Student: How does a small helical binder grip a site that mixes oily side chains with charges and exposed backbone?

Tutor: It has to cover the hydrophobic surface without leaving polar groups stranded. The target here is a response regulatory domain-containing protein from Aquimarina. The structures and binding effects are all computed estimates, which experiments would have to confirm.

Student: The target sequence is: MMKKLKRFLLIDDSKATNFFNKTIIEKVQCVEEVFIAENGKQALEHIQSEIVPEIIFLDINMPVMDGWEFITEYQKLEDRYKGSIIILMLGTELSKEDQEKAERILEIKEYAQKMLTKEIVCKIVTKYFKSSELDSCSESYKKIL

The starting binder, our first baseline, is: NEPEKIGKKIGKKLYDENGKDIEKALEAVIDYVQPALKKIEKNKDKKDKKRQLKILEFIVAAFMALLKQ

Computed backbone of the complex, before any changes:
């Protein structure tokens, strides 16, 4: 049985998207806690804690502090807070300008569609963490296909 | 708008078909939405992809609204 990760952070202002994505992540059973931030300020507060999220799922289009502003502030944090794998969540294709902007940001490791599948969660966890023994990921992948 | 009307209709249908069993209704929503997301991932038509994603978002939103009643 695989050791679970400690914390993921969902950064999205949509309550429906957060509810769905948290439910999917919980069903994969790869992480102990899923925290939600509805804006960039809340996100920075969650990150500056004793448990830094292993994965951040970031939506760009948010009120108060959008995802680009969040990344700017995140880059200013102390190194101990900057170990997360950041996944950029896309509801629509980025504009050419935004695509070029994202390509220059080293902290963004992956892109994913805004609504998660169990397969996408498993793919990310397996790629960036030593979790090839996660049985629920193997089972989900086979059943979905 | 059309995606909202479609999503609300499907979300309500999935909720009603599973009665007051919230966990069964949630599983039905997941079982509907997950395969649809995989099809959308393979869809090369950007406008249709966006429309389909919106429908799925509204299914979830409608389901959440029913849970709060």
């Amino acid at each position: 049985m695989m050791k679970k990760l400690k914390r993921f952070l969902l950064i999205d202002d949509s309550k429906a998207t957060n509810f769905f994505n948290k439910t999917i992540i919980e069903k994969v059973q790869c992480v102990e806690e899923v925290f939600i931030a509805e804006n960039g300020k809340q996100a920075l507060e969650h990150i500056q804690s004793e448990i830094v999220p292993e994965i951040i799922f970031l939506d760009i289009n948010m009120p108060v502090m959008d995802g680009w502003e969040f990344i700017t502030e995140y880059q200013k944090l102390e190194d101990r807070y900057k170990g997360s794998i950041i996944i950029l969540m896309l509801g629509t294709e980025l504009s050419k300008e935004d695509q070029e902007k994202a390509e220059r940001i080293l902290e963004i490791k992956e892109y994913a569609q805004k609504m998660l599948t169990k397969e996408i969660v498993c793919k990310i966890v397996t790629k960036y963490f030593k979790s090839s023994e996660l049985d629920s990921c193997s089972e989900s992948y086979k059943k979905i296909l | 708008n059309e995606p909202e009307k479609i999503g609300k209709k499907i979300g309500k249908k999935l909720y009603d078909e599973n009665g007051k069993d919230i966990e069964k209704a949630l599983e039905a929503v997941i079982d509907y939405v997950q395969p649809a997301l995989k099809k959308i991932e393979k869809n090369k038509d950007k406008k249709d992809k966006k429309r389909q994603l919106k429908i799925l978002e509204f299914i979830v939103a409608a389901f959440m609204a029913l849970l709060k009643q």

Binder I40, on helix 2, grazes target Q113. Say we engineer I40→Q. Gain, loss, or no real change?

Tutor: A large predicted loss, with no reliable bound pose. So light a contact hardly explains that, though isoleucine may support the binder's own packing.

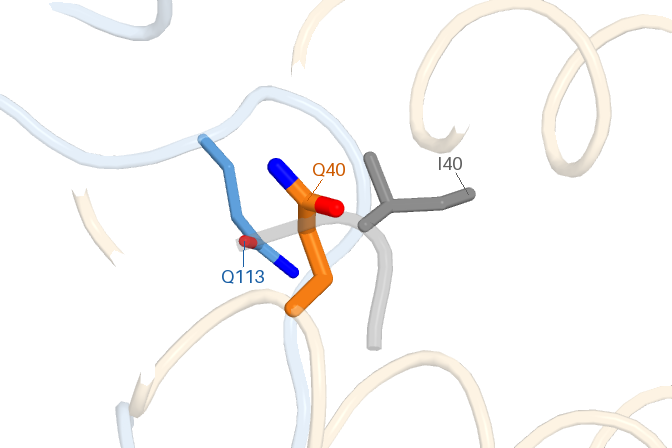
I40→Q near target Q113, with the old side chain gray, the new one orange and the target blue. Only one of the repeated predictions is pictured each time, with dashes for its possible hydrogen bonds; some don't hold up in repeat predictions, and the text doesn't count them.

Student: Binder K38 forms a salt bridge with target E119. I'm worried K38→F might wreck binding. Should I be?

Tutor: Binding is predicted to worsen. F38 finds no lasting partner, and binder L56 loses target M115. An uncharged ring probably cannot make up for the ion pair.

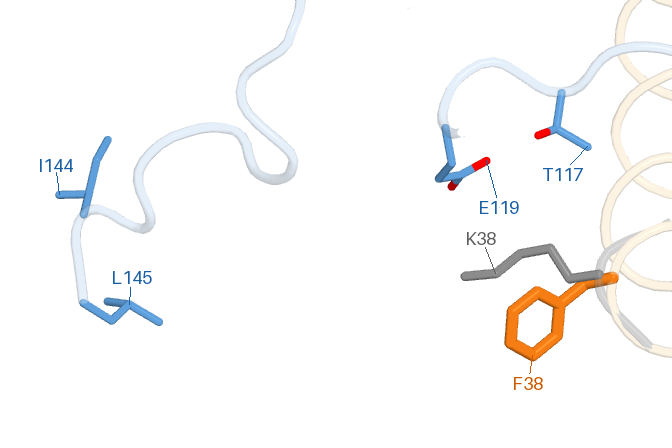
K38→F with target T117 and E119.

Student: Binder K50, on helix 3, brushes target T92. How would K50→L change the interaction?

Tutor: It is predicted to strengthen it greatly, so this becomes the baseline. L50 only skims target G91 and T92, so contacts explain little. Leucine may spare the cost of bringing a charge against that loop.

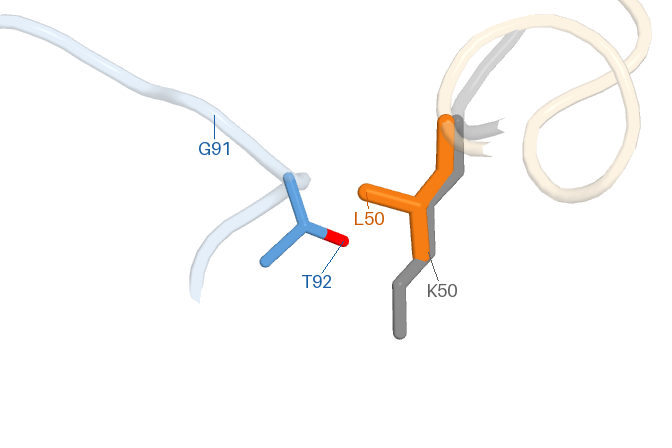
K50→L beside target G91 and T92.

Student: Binder I30 rests against target I24 and K27. With I30→V, gain, loss or neither?

Tutor: A large predicted loss. Valine, one carbon smaller, keeps I24 but misses K27. In this variant, that lost reach may be the cost.

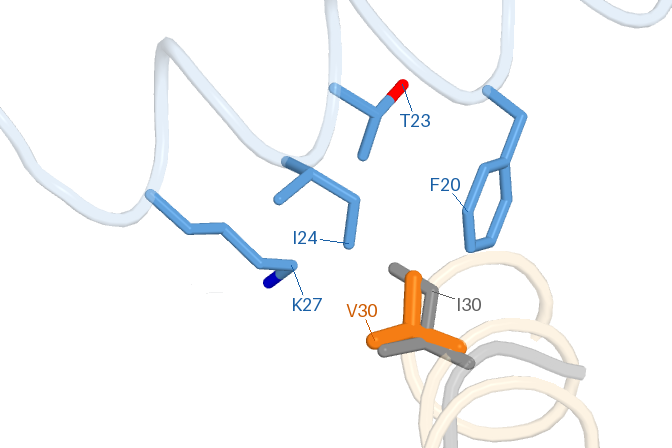
I30→V with target F20, T23, I24 and K27.

Student: Binder K38 pairs with target E119, E41 grazes target Q113 and I120, and L53 lies against target G91 and Q113. Should K38→R, E41→I and L53→I together worry me?

Tutor: Yes, modelled binding falls sharply. R38 keeps the salt bridge and I41 the light contacts, but I53 leaves its partners and just brushes target M115. That makes position 53 a suspect, though the replacements are not separated.

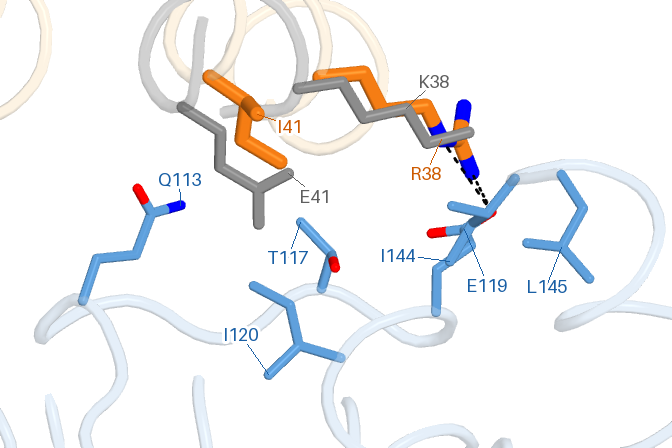
K38→R and E41→I near target Q113, E119 and I120.

Student: On helix 3, L56 contacts target M115, V60 sits on target A16 and F20, and A61 grazes A16. What would L56→V, V60→L and A61→Q do?

Tutor: They are expected to weaken binding greatly. V56 and Q61 keep their partners, while L60 retains F20 but trades A16 for M115. Reshaping this face may spoil its fit, but no single replacement can be blamed.

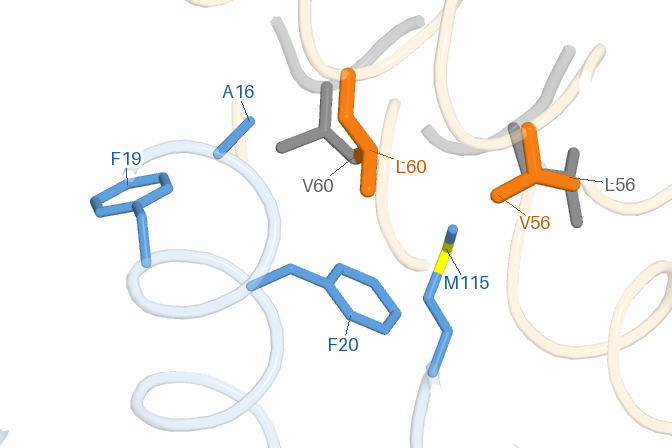
V60→L and L56→V among target A16, F19, F20 and M115.

Student: Binder K46 leans on target E93. Say we try K46→R. Gain, loss, or no real change?

Tutor: No real change is predicted, so the baseline stays. R46 packs against E93 and forms a salt bridge, and binder K38 gains packing with target E119. Exposed ion pairs compete with water, which may explain the lack of benefit.

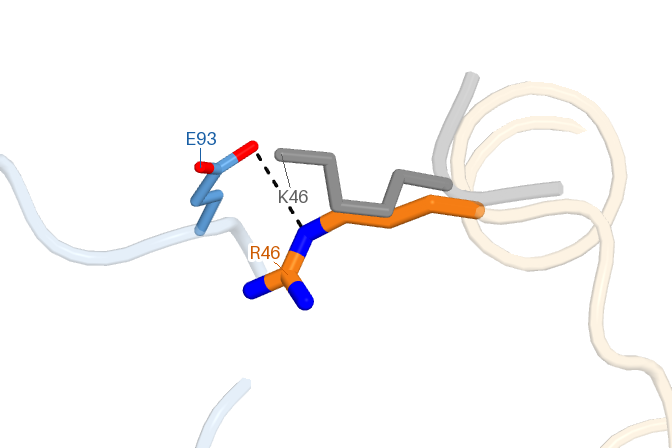
K46→R beside target E93.

Student: Binder A61 only just reaches target A16. Could A61→L wreck binding?

Tutor: Yes, it is predicted to become much worse, even though L61 makes fuller contact with A16. The variant containing Q61 also suffered, so perhaps the helices need a small residue here to sit close.

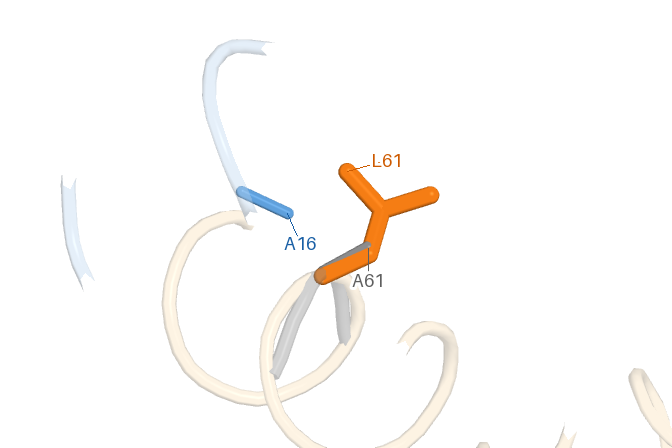
A61→L beside target A16.

Student: How would L53→R change things, given that the leucine nestles against target G91 and Q113?

Tutor: Computed binding weakens greatly. R53 hydrogen-bonds to the G91 backbone but gives up the packing. One polar bond apparently cannot replace leucine's fit.

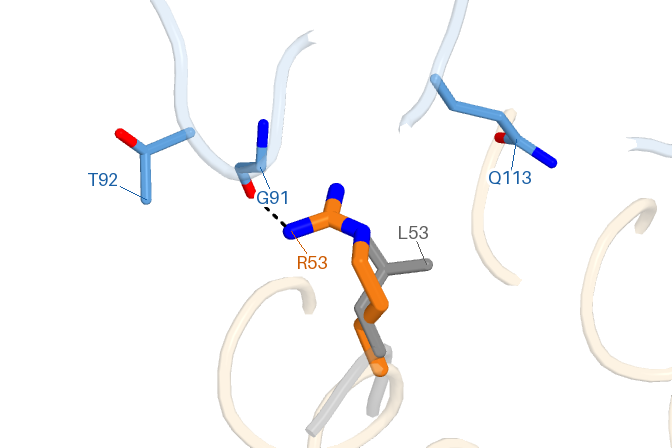
L53→R with target G91, T92 and Q113.

Student: Besides that L53 packing, binder E41 grazes target Q113 and I120, and E57 skims target A16, T17, K114 and M115. With E41→F, L53→N and E57→G, gain or loss?

Tutor: A large predicted loss, and no trustworthy pose. Removing leucine could contribute, as could glycine loosening helix 3, but their shares are unknown.

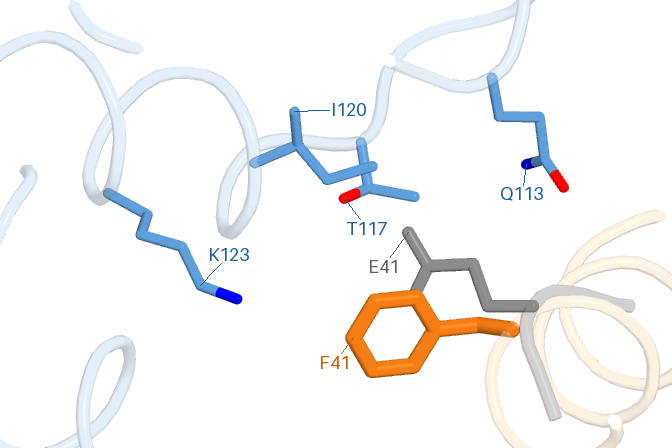
E41→F, laid onto the baseline's pose, near target Q113, T117, I120 and K123.

Student: Binder F63 lies against target F19. Should I fear F63→Y?

Tutor: No, it is predicted to enhance binding, and it joins L50 in the baseline. Y63 keeps F19, and binder L67 now reaches that ring too. Tyrosine probably preserves the aromatic contact while settling the helix end slightly differently.

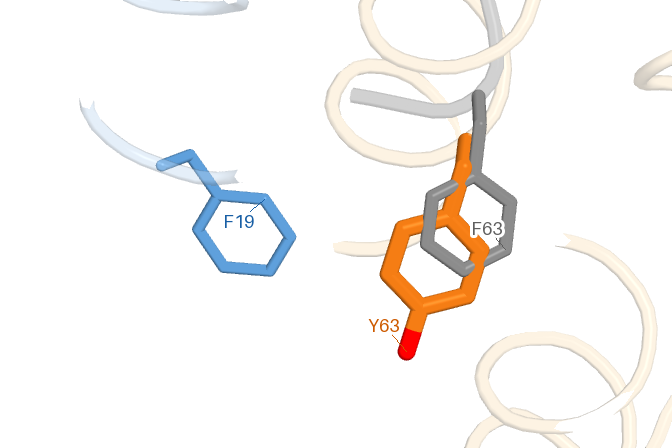
F63→Y against target F19.

Student: Binder L37 touches target F20, M115 and T117, and its backbone hydrogen-bonds to target Q113. E57 now hydrogen-bonds to target S14 and T17, and Y63 covers F19. How would L37→Y, E57→W and Y63→M change the interaction?

Tutor: They are predicted to weaken it greatly, leaving no dependable pose. Two bulky rings may crowd the interface while an aromatic contact disappears, but this variant cannot tell those effects apart.

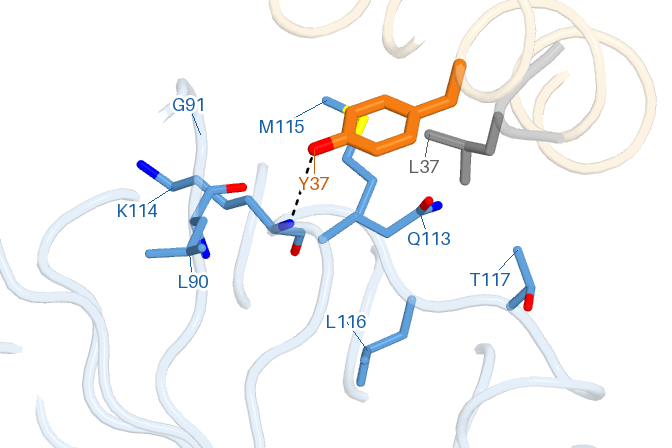
L37→Y with target Q113, M115, L116 and T117.

Student: Binder E27 forms a salt bridge with the target's K27. Say we make E27→K. Gain, loss or neither?

Tutor: A large predicted loss. The new lysine has no stable partner and the pose shifts. Binder I30 loses target I24, and the L37 backbone loses its bond to target Q113. Turning attraction into repulsion probably dislodges helix 2.

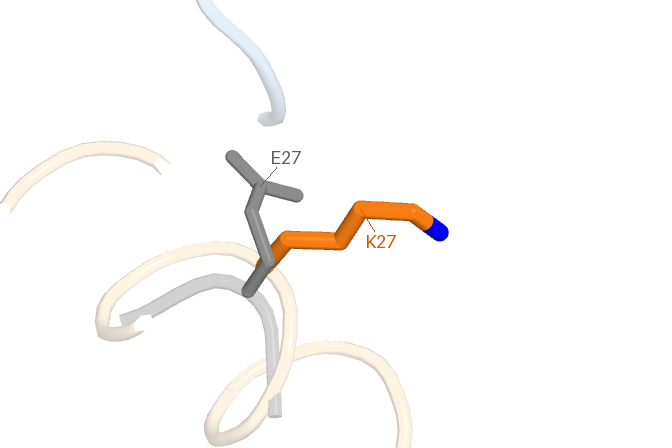
E27→K, with the baseline laid onto the variant's pose and no target residue near enough to draw.

Student: Binder L26 rests on target F19. Is L26→M cause for worry?

Tutor: Yes, binding is expected to worsen. M26 merely brushes target F19 and T23. Flexible methionine seems to cover the ring less well than branched leucine.

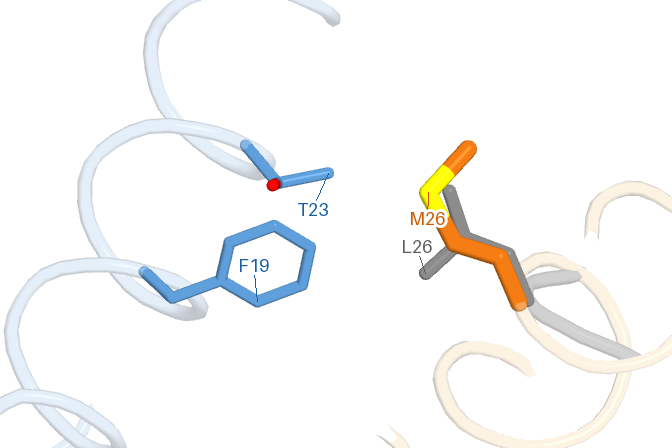
L26→M near target F19 and T23.

Student: What would L53→N do alone, replacing the leucine against target G91 and Q113?

Tutor: It would weaken predicted binding greatly. N53 holds no lasting contact. Binder I30 gains target F20 and T23, and V60 gains target M115, but L56 loses M115, E57 its bond to target T17, and the L37 backbone its bond to Q113. Every variant lacking L53 fares badly, suggesting that both its shape and its hydrophobicity matter.

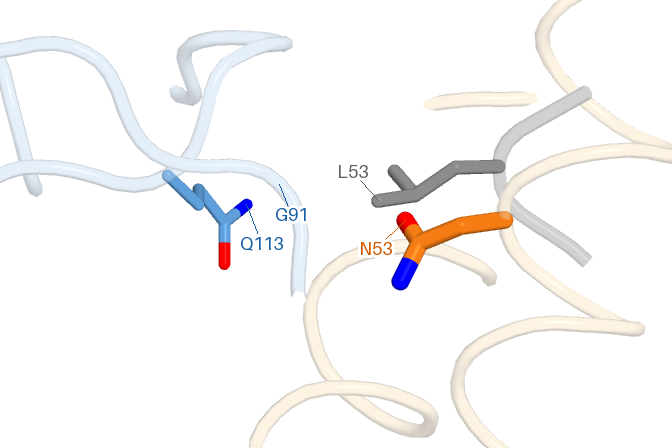
L53→N with target G91 and Q113.

Student: Binder A25 has no regular target partner, I30 contacts target I24 and K27, and K46 packs and pairs with target E93. Say we combine A25→T, I30→V and K46→G. Gain, loss, or no real change?

Tutor: A predicted gain, and all three enter the baseline. Neither T25 nor G46 holds the target, while V30 this time reaches both I24 and K27. Since I30→V alone was harmful in an earlier baseline, its effect may depend on its surroundings. The contacts do not explain the gain, and no one replacement earns the credit.

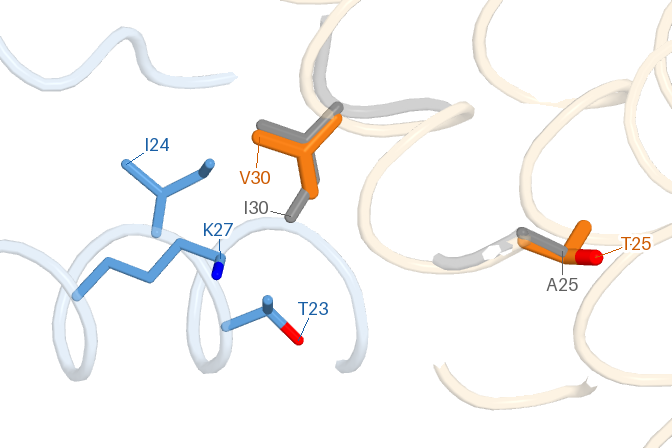
I30→V and A25→T, with target T23, I24 and K27.

Student: Which design comes out best overall?

Tutor: That one, carrying A25→T, I30→V, K46→G, K50→L and F63→Y. It is predicted to bind far better than the start, with a confidently modelled interface.

Its sequence is: NEPEKIGKKIGKKLYDENGKDIEKTLEAVVDYVQPALKKIEKNKDGKDKLRQLKILEFIVAAYMALLKQ

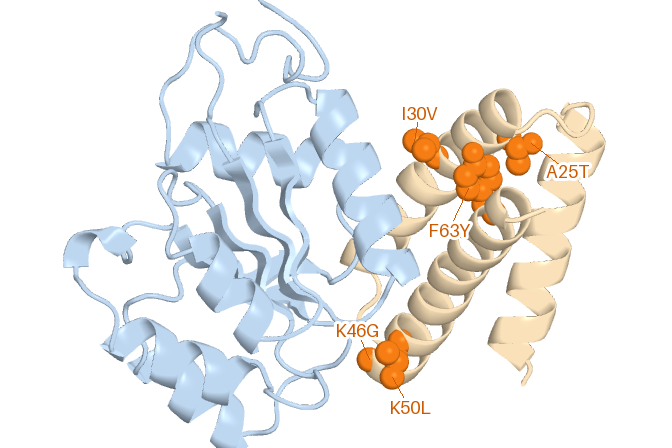
The final complex, with the target pale blue, the binder pale orange and side chains differing from the start as orange spheres.

Student: So what does this target want from a binder?

Tutor: The predictions favor a closely fitted hydrophobic face. Binder L26, Y63, M64 and L67 gather around target F19, with tyrosine preferred to phenylalanine at 63. Binder V33, L37 and V60 cover target F20, while L37 and L56 meet target M115. Leucine suits 53, against target G91 and Q113, and also nearby 50. Isoleucine is favored over glutamine at 40, and 30 seems to need a branched side chain reaching target I24 and K27.

Around that face, they favor an acid at binder 27 for target K27 and a base at 38 for target E119. Binder Q34 hydrogen-bonds to the backbone of target L116 and K118, and E57 to target S14 and T17, though neither is varied alone. The pairing with target E93 appears dispensable.

They argue against reversing the charge at 27, a ring at 38, methionine at 26, polar residues at 40 or 53, and bulk at 61, where more contact comes with weaker predicted binding.